# Nanobody mutations against AvrRpt2

The target is the cysteine protease avirulence protein AvrRpt2 from Burkholderia.

Target sequence: MVDVRLNVPMVDQSGVKKTKSGSKALKNACWYAAACMVSYFHRPGPRLGIPALWRADQGLPSSRIPDLCAVEGLMVLNQPTSITPEWLAKVLTDFGPIWAAGKFLDRPDESDTEIGHVIVVTGIRQRIVHYNDPEGLPARTMLLSTLDTGRHQPDGLLVKAPDCY

Starting nanobody, numbered sequentially along the chain: EVQLVESGGGLVQPGGSLTLSCAASGFTVSSYLMAWYRQAPGKKRELVAGIFTDGDAFYMDSVKGRFTISRDNAKNSVYLQMNSLRAEDTAVYYCATYIPGRLPNKMVWGQGTLVTVSS

This is the structural model for those sequences.
């Protein structure tokens, strides 16, 4: 039975409000908060490049995913045609939590950003995916099929690169 | 073949200056974010500075005002001007970039150049 659970610190995208970015920036901060969760799992410490990428009036365009990787020490996973529990469990075990962009809102998203909403995958038990949602929702679950169909391809799954911890 | 080669490291006294160079081949430096990382003995690599494709630059807090990253597109090179050096700046300095669309996708690193700040 596949069962992997990671203890990933929760980072709430409403922290943008605490930095005086305004409430309209909440939807644009999911990628930021998710990247922080991944980094905090591996080590506490400075997130030096994320502030330089931050734009309160827009989300992260897919053309900037390489920049996020370069400044936060992330790498793009080579995505399989279909995500299996065994593949996801191995990624989580070998690399830690997964920054995952895609169609993961349970409501209509009238803002059709290319990469969608970003979550942090924290675990897998059988075919149930565990994740943190930067909208202040830790310990969420979804079916693996929801992750598999919703994930942004080819560059919507990021992990911390092994040589950048 | 994509390659990054750092040079310019050496021994310098506190308060001194060095210029690091990063020569790139197999790709154009203006097409990707270019970064300097450093690794002190027994520590993990940390980002020092970066320069975006549009020329905008950013720095870790401890080096702001002392270090300047720059890019020379004609020489396909990136530089790190390091002034007012301190003992804590002692490290191997690496030039790095991320080139998307290759499998597997990963950071490209140079071999590094050693900077030693010692009185």

Every structure and binding outcome here is a computer prediction, not a measurement.

## Mutant 1

Q: Asn105, in the binder's CDR3 loop, rests against target Val76. What does the mutation Asn105 to Lys do?

A: Predicted affinity falls, and the starting design is kept. The mutant cannot be placed reliably on the target, so its contacts offer no explanation. A long, charged side chain may be a poor neighbor for the nonpolar valine.

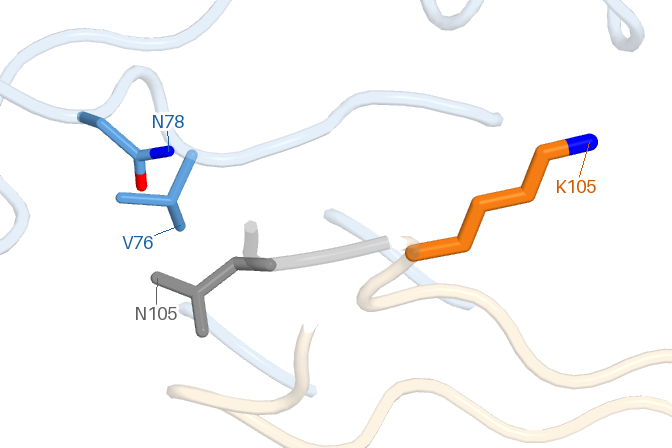
Asn105 to Lys, overlaid on the earlier pose, with the old side chain gray, the new one orange, and target Val76 and Asn78 blue. In every panel, a dashed line is a polar contact in that particular model; some don't hold up in repeat predictions, and the text doesn't count them.

## Mutant 2

Q: Binder Leu33, in CDR1, lies against Asp67 and Val71 on a target helix. How does Leu33 to Asn fare?

A: It is predicted to destabilize the complex greatly, so Leu33 stays. No dependable binding arrangement emerges. Asparagine is similar in shape but polar, and probably cannot replace leucine's hydrophobic contact with target Val71.

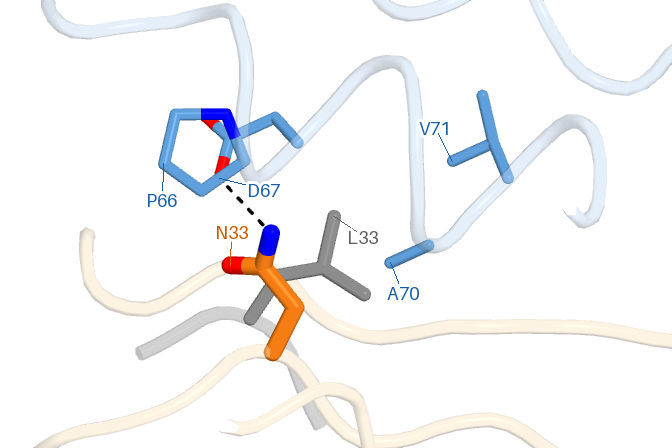
Leu33 to Asn, with target Pro66, Asp67, Ala70 and Val71.

## Mutant 3

Q: The binder's Phe58, in CDR2, touches target Ala52 and Val71. What follows from Phe58 to Gln?

A: Predicted affinity falls sharply, and the mutation is dropped. The mutant's position on the target is uncertain. Both target side chains are nonpolar, so an amide here would likely give up water without gaining hydrogen bonds in return.

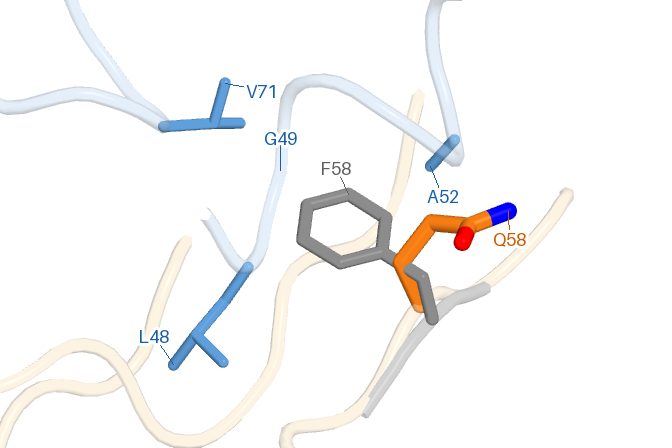
Phe58 to Gln, overlaid on the earlier pose beside target Leu48, Ala52 and Val71.

## Mutant 4

Q: Met107, in the binder's CDR3, contacts target Ala70. What is the effect of Met107 to Phe?

A: The mutation is predicted to stabilize the complex and is carried forward. The ring keeps target Ala70 and also reaches Cys69, Gly73 and Ala161. Elsewhere, binder Asn105 loses its contact with target Val76, and binder Trp109 its hydrogen bond to target Asp163. The broader nonpolar packing appears to outweigh those losses.

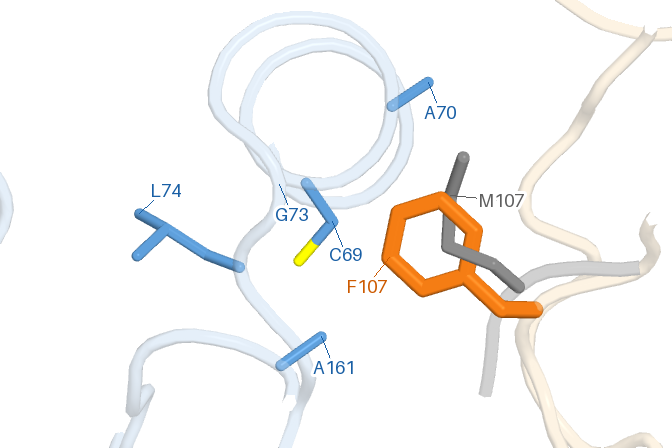
Met107 to Phe, among target Cys69, Ala70, Gly73 and Ala161.

## Mutant 5

Q: Binder Tyr98, in CDR3, sits against target Pro66, Cys69, Ala70, Met75 and Val76, and hydrogen bonds to the Val76 backbone. What happens with Tyr98 to Asn?

A: Predicted affinity falls far below that of the best design so far, which keeps Tyr98. The new contacts cannot be assigned with confidence. Asparagine is probably too short to cover this patch and reach the backbone as tyrosine does.

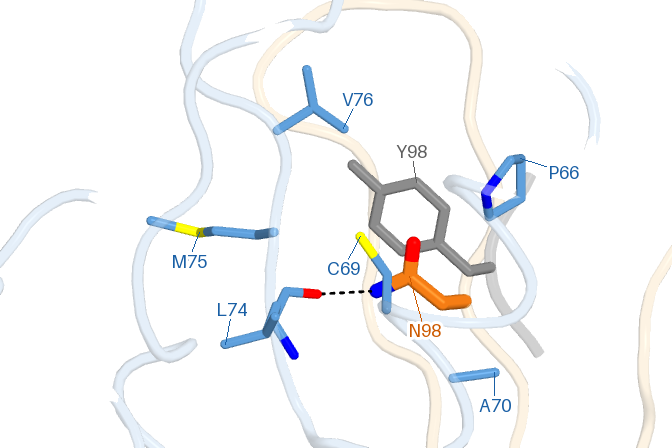
Tyr98 to Asn, with target Pro66, Cys69, Ala70, Met75 and Val76.

## Mutant 6

Q: Phe58 to Tyr adds a hydroxyl to the binder ring that meets target Ala52 and Val71. How does the complex respond?

A: The mutation is predicted to destabilize it severely and is set aside. There is no trustworthy bound structure to inspect, but the hydroxyl may crowd the site or be buried without a partner. The latter would also fit the result with glutamine.

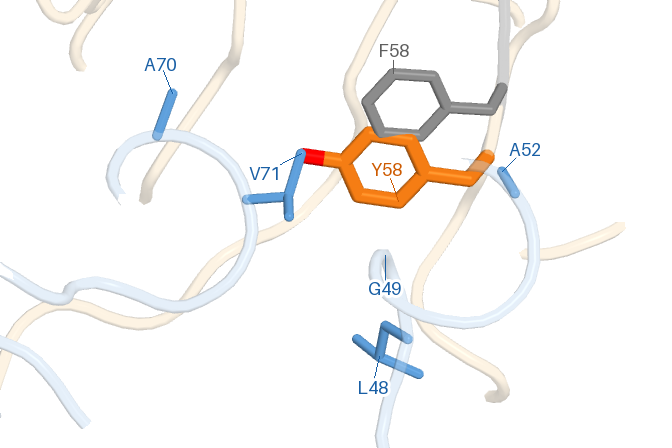
Phe58 to Tyr, near target Leu48, Ala52, Ala70 and Val71.

## Mutant 7

Q: Leu33 to Ile moves the branch point of the binder side chain that touches target Asp67 and Val71. What is the result?

A: Predicted affinity falls, so leucine is retained. Ile33 touches target Ala70 instead of Asp67 and Val71. The penalty is milder than with asparagine, suggesting that hydrophobic character helps here but that leucine's shape matters too.

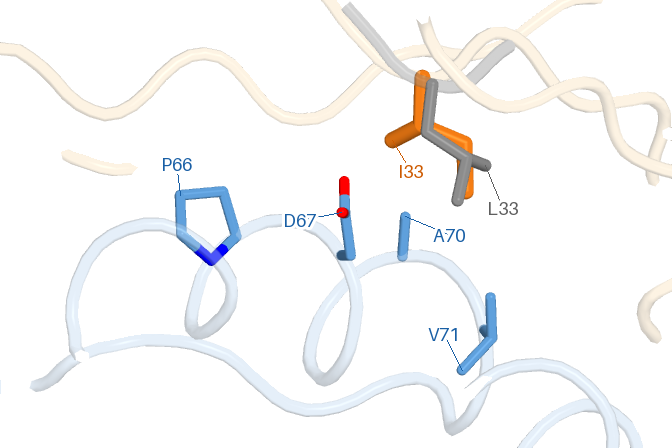
Leu33 to Ile, beside target Asp67, Ala70 and Val71.

## Mutant 8

Q: Phe58 to Leu replaces the binder's ring next to target Ala52 and Val71 with a branched aliphatic group. How does it compare?

A: Predicted affinity rises, making this the best design so far. Leu58 touches the same target residues, so the contacts alone do not explain the gain. Taken with glutamine and tyrosine, the result suggests a preference for a compact, wholly nonpolar side chain.

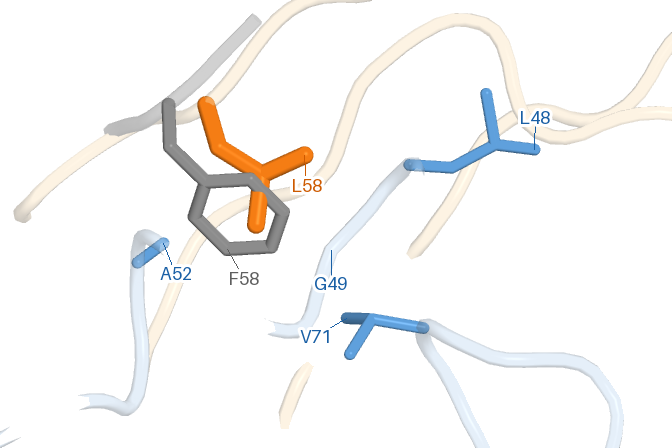
Phe58 to Leu, with target Leu48, Gly49, Ala52 and Val71.

## Mutant 9

Q: Binder Tyr98 spans the target's helix at Pro66, Cys69 and Ala70 and its strand at Met75 and Val76. What does Tyr98 to Glu do?

A: It is predicted to destabilize the complex strongly, and tyrosine remains. How this mutant would sit on the target is unresolved. Losing the ring and bringing a negative charge to a largely nonpolar patch are both likely to be costly.

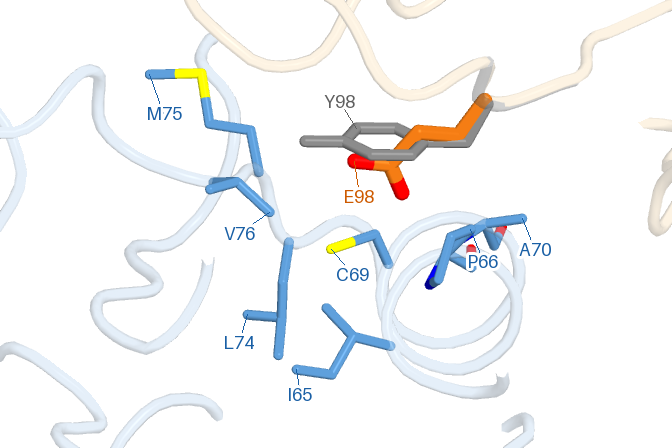
Tyr98 to Glu, overlaid on the earlier pose with target Pro66, Cys69, Ala70, Met75 and Val76.

## Mutant 10

Q: The binder's Phe107 nestles among target Cys69, Ala70, Gly73 and Ala161. What comes of Phe107 to Tyr?

A: Predicted affinity falls steeply, so Phe107 is kept. The model gives no firm placement for the mutant. Since the only addition is a hydroxyl, the tip of the ring may point into a spot with no room or partner for one.

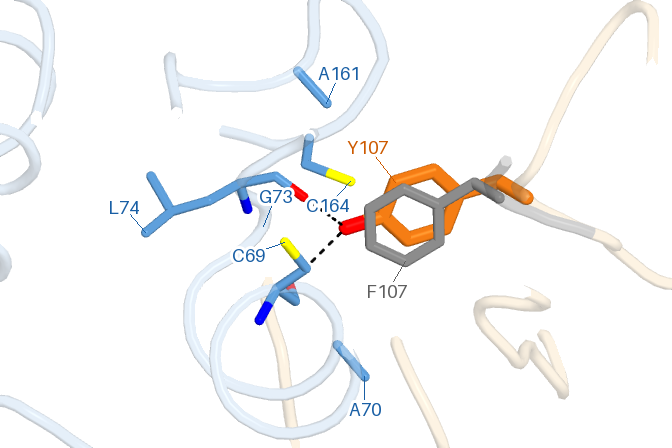
Phe107 to Tyr, among target Cys69, Ala70, Gly73 and Ala161.

## Mutant 11

Q: Pro100, in the binder's CDR3, leans on target Pro66. How does Pro100 to Leu affect the complex?

A: It is predicted to stabilize it, and Leu100 joins Leu58 and Phe107 in the best design so far. The leucine still meets target Pro66 and extends to Val76 and Asp155. Its longer reach probably buries more surface, though releasing proline's constraint on the backbone could also contribute.

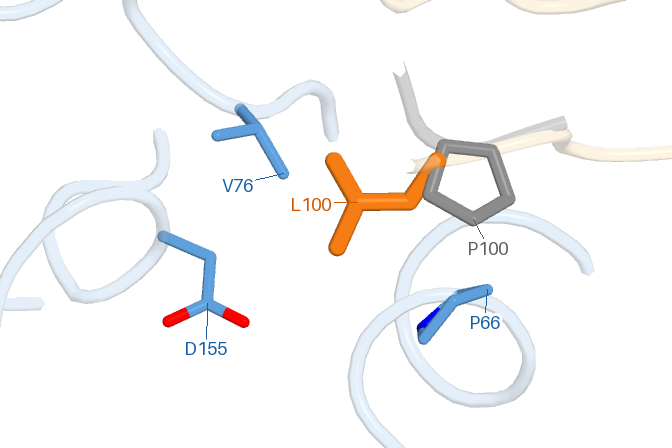
Pro100 to Leu, with target Pro66, Val76 and Asp155.

## Mutant 12

Q: Binder Leu100 now contacts target Pro66, Val76 and Asp155. What happens with Leu100 to Glu?

A: A large fall in predicted affinity leaves Leu100 in place. Glu100 keeps the contact with target Pro66, loses Val76, and brings its negative charge close to that of Asp155. Repulsion, together with the lost packing, is the likely cause.

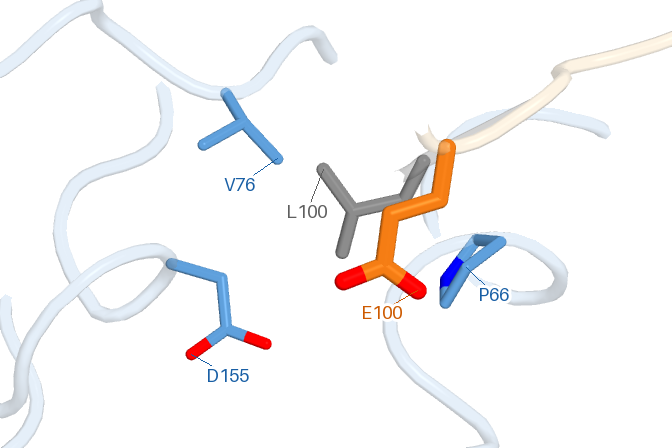
Leu100 to Glu, beside target Pro66, Val76 and Asp155.

## Mutant 13

Q: Tyr98 to Arg puts a long, positive side chain where the binder's ring meets target Pro66, Cys69, Ala70, Met75 and Val76. How does it fare?

A: Predicted affinity falls heavily, and the mutation is not kept. Arginine's contacts remain unknown because the modelled complex is unreliable. With asparagine and glutamate also faring badly, the site seems to need tyrosine's ring and backbone hydrogen bond more than polarity or either charge.

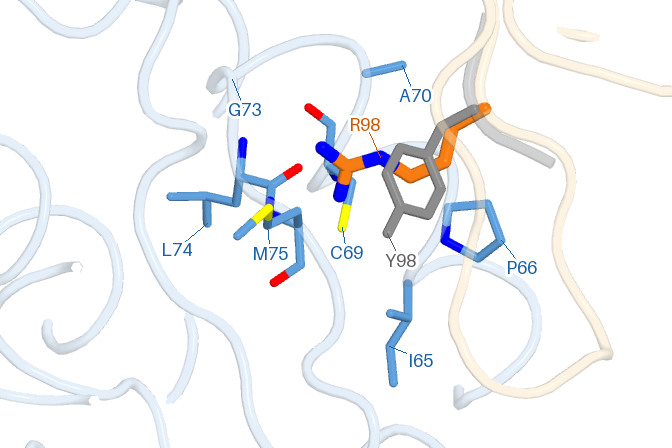
Tyr98 to Arg, overlaid on the earlier pose with target Pro66, Cys69, Ala70 and Met75.

## Mutant 14

Q: Binder Pro104, in CDR3, makes no lasting contact with the target. What is the effect of Pro104 to Ile?

A: The mutation is predicted to stabilize the complex and is adopted. Ile104 has no consistent target contact either. However, binder Asn105 gains a hydrogen bond to the backbone of target Val76, while binder Leu100 loses touch with target Asp155. The benefit is probably indirect, with the loop settling differently once the proline is gone.

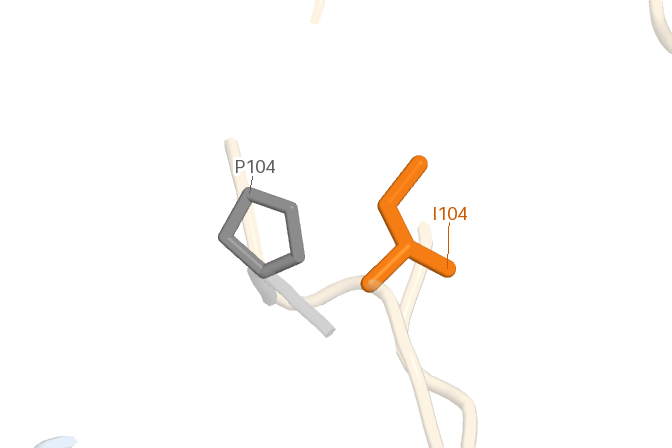
Pro104 to Ile, with no target residue near enough to be drawn.

## Mutant 15

Q: Binder Phe107 now lies against target Cys69, Ala70, Gly73, Leu74 and Ala161. What does Phe107 to Trp do?

A: Predicted affinity is essentially unchanged, so phenylalanine stays. Trp107 still covers target Cys69, Ala70 and Gly73, and trades packing against Leu74 and Ala161 for a hydrogen bond to the Leu74 backbone. These changes may roughly cancel. Finding a partner for its polar group could be why tryptophan is tolerated where tyrosine is not.

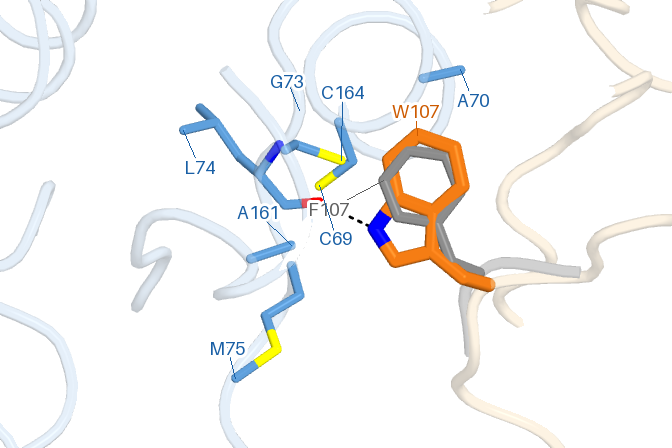
Phe107 to Trp, among target Cys69, Ala70, Gly73, Leu74 and Ala161.

## The final design

The best design overall is mutant 14, which carries Phe58 to Leu, Pro100 to Leu, Pro104 to Ile and Met107 to Phe. Its predicted affinity is far above that of the starting design, and its interface is modelled with confidence.

Final sequence: EVQLVESGGGLVQPGGSLTLSCAASGFTVSSYLMAWYRQAPGKKRELVAGIFTDGDALYMDSVKGRFTISRDNAKNSVYLQMNSLRAEDTAVYYCATYILGRLINKFVWGQGTLVTVSS

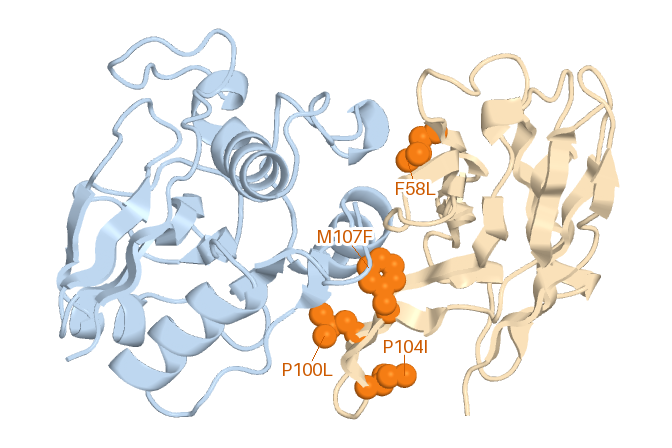
The whole final complex, with the target pale blue, the binder pale orange, and the side chains that differ from the start as orange spheres.

## What this target wants from a binder

The predictions favor nonpolar coverage of the target helix from Pro66 to Val71 and the adjoining strand from Leu74 to Val76. The binder's CDR3 supplies much of it, doing best with tyrosine at 98, leucine at 100, and phenylalanine or tryptophan at 107. Isoleucine is preferred to proline at 104, perhaps because it helps position Asn105, which in the final design hydrogen bonds to target Asn78 and the Val76 backbone. Leucine is favored at binder positions 33 and 58, although Leu58 is not among the final design's steady contacts.

Other binder residues contribute to the modelled interface but are untested by mutation. Phe52 covers target Ala52 and Leu53, and Leu47 meets target Val71. Tyr37 hydrogen bonds to the target backbone at Ala70 and Gly73, while framework residues 44 to 46 and Trp109 engage the target's tail from Asp163 to Tyr165.

The predictions disfavor polar or charged replacements at binder positions 33, 58 and 98, an added hydroxyl on the ring at 58 or 107, isoleucine at 33, lysine at 105, and a negative charge at 100 beside target Asp155.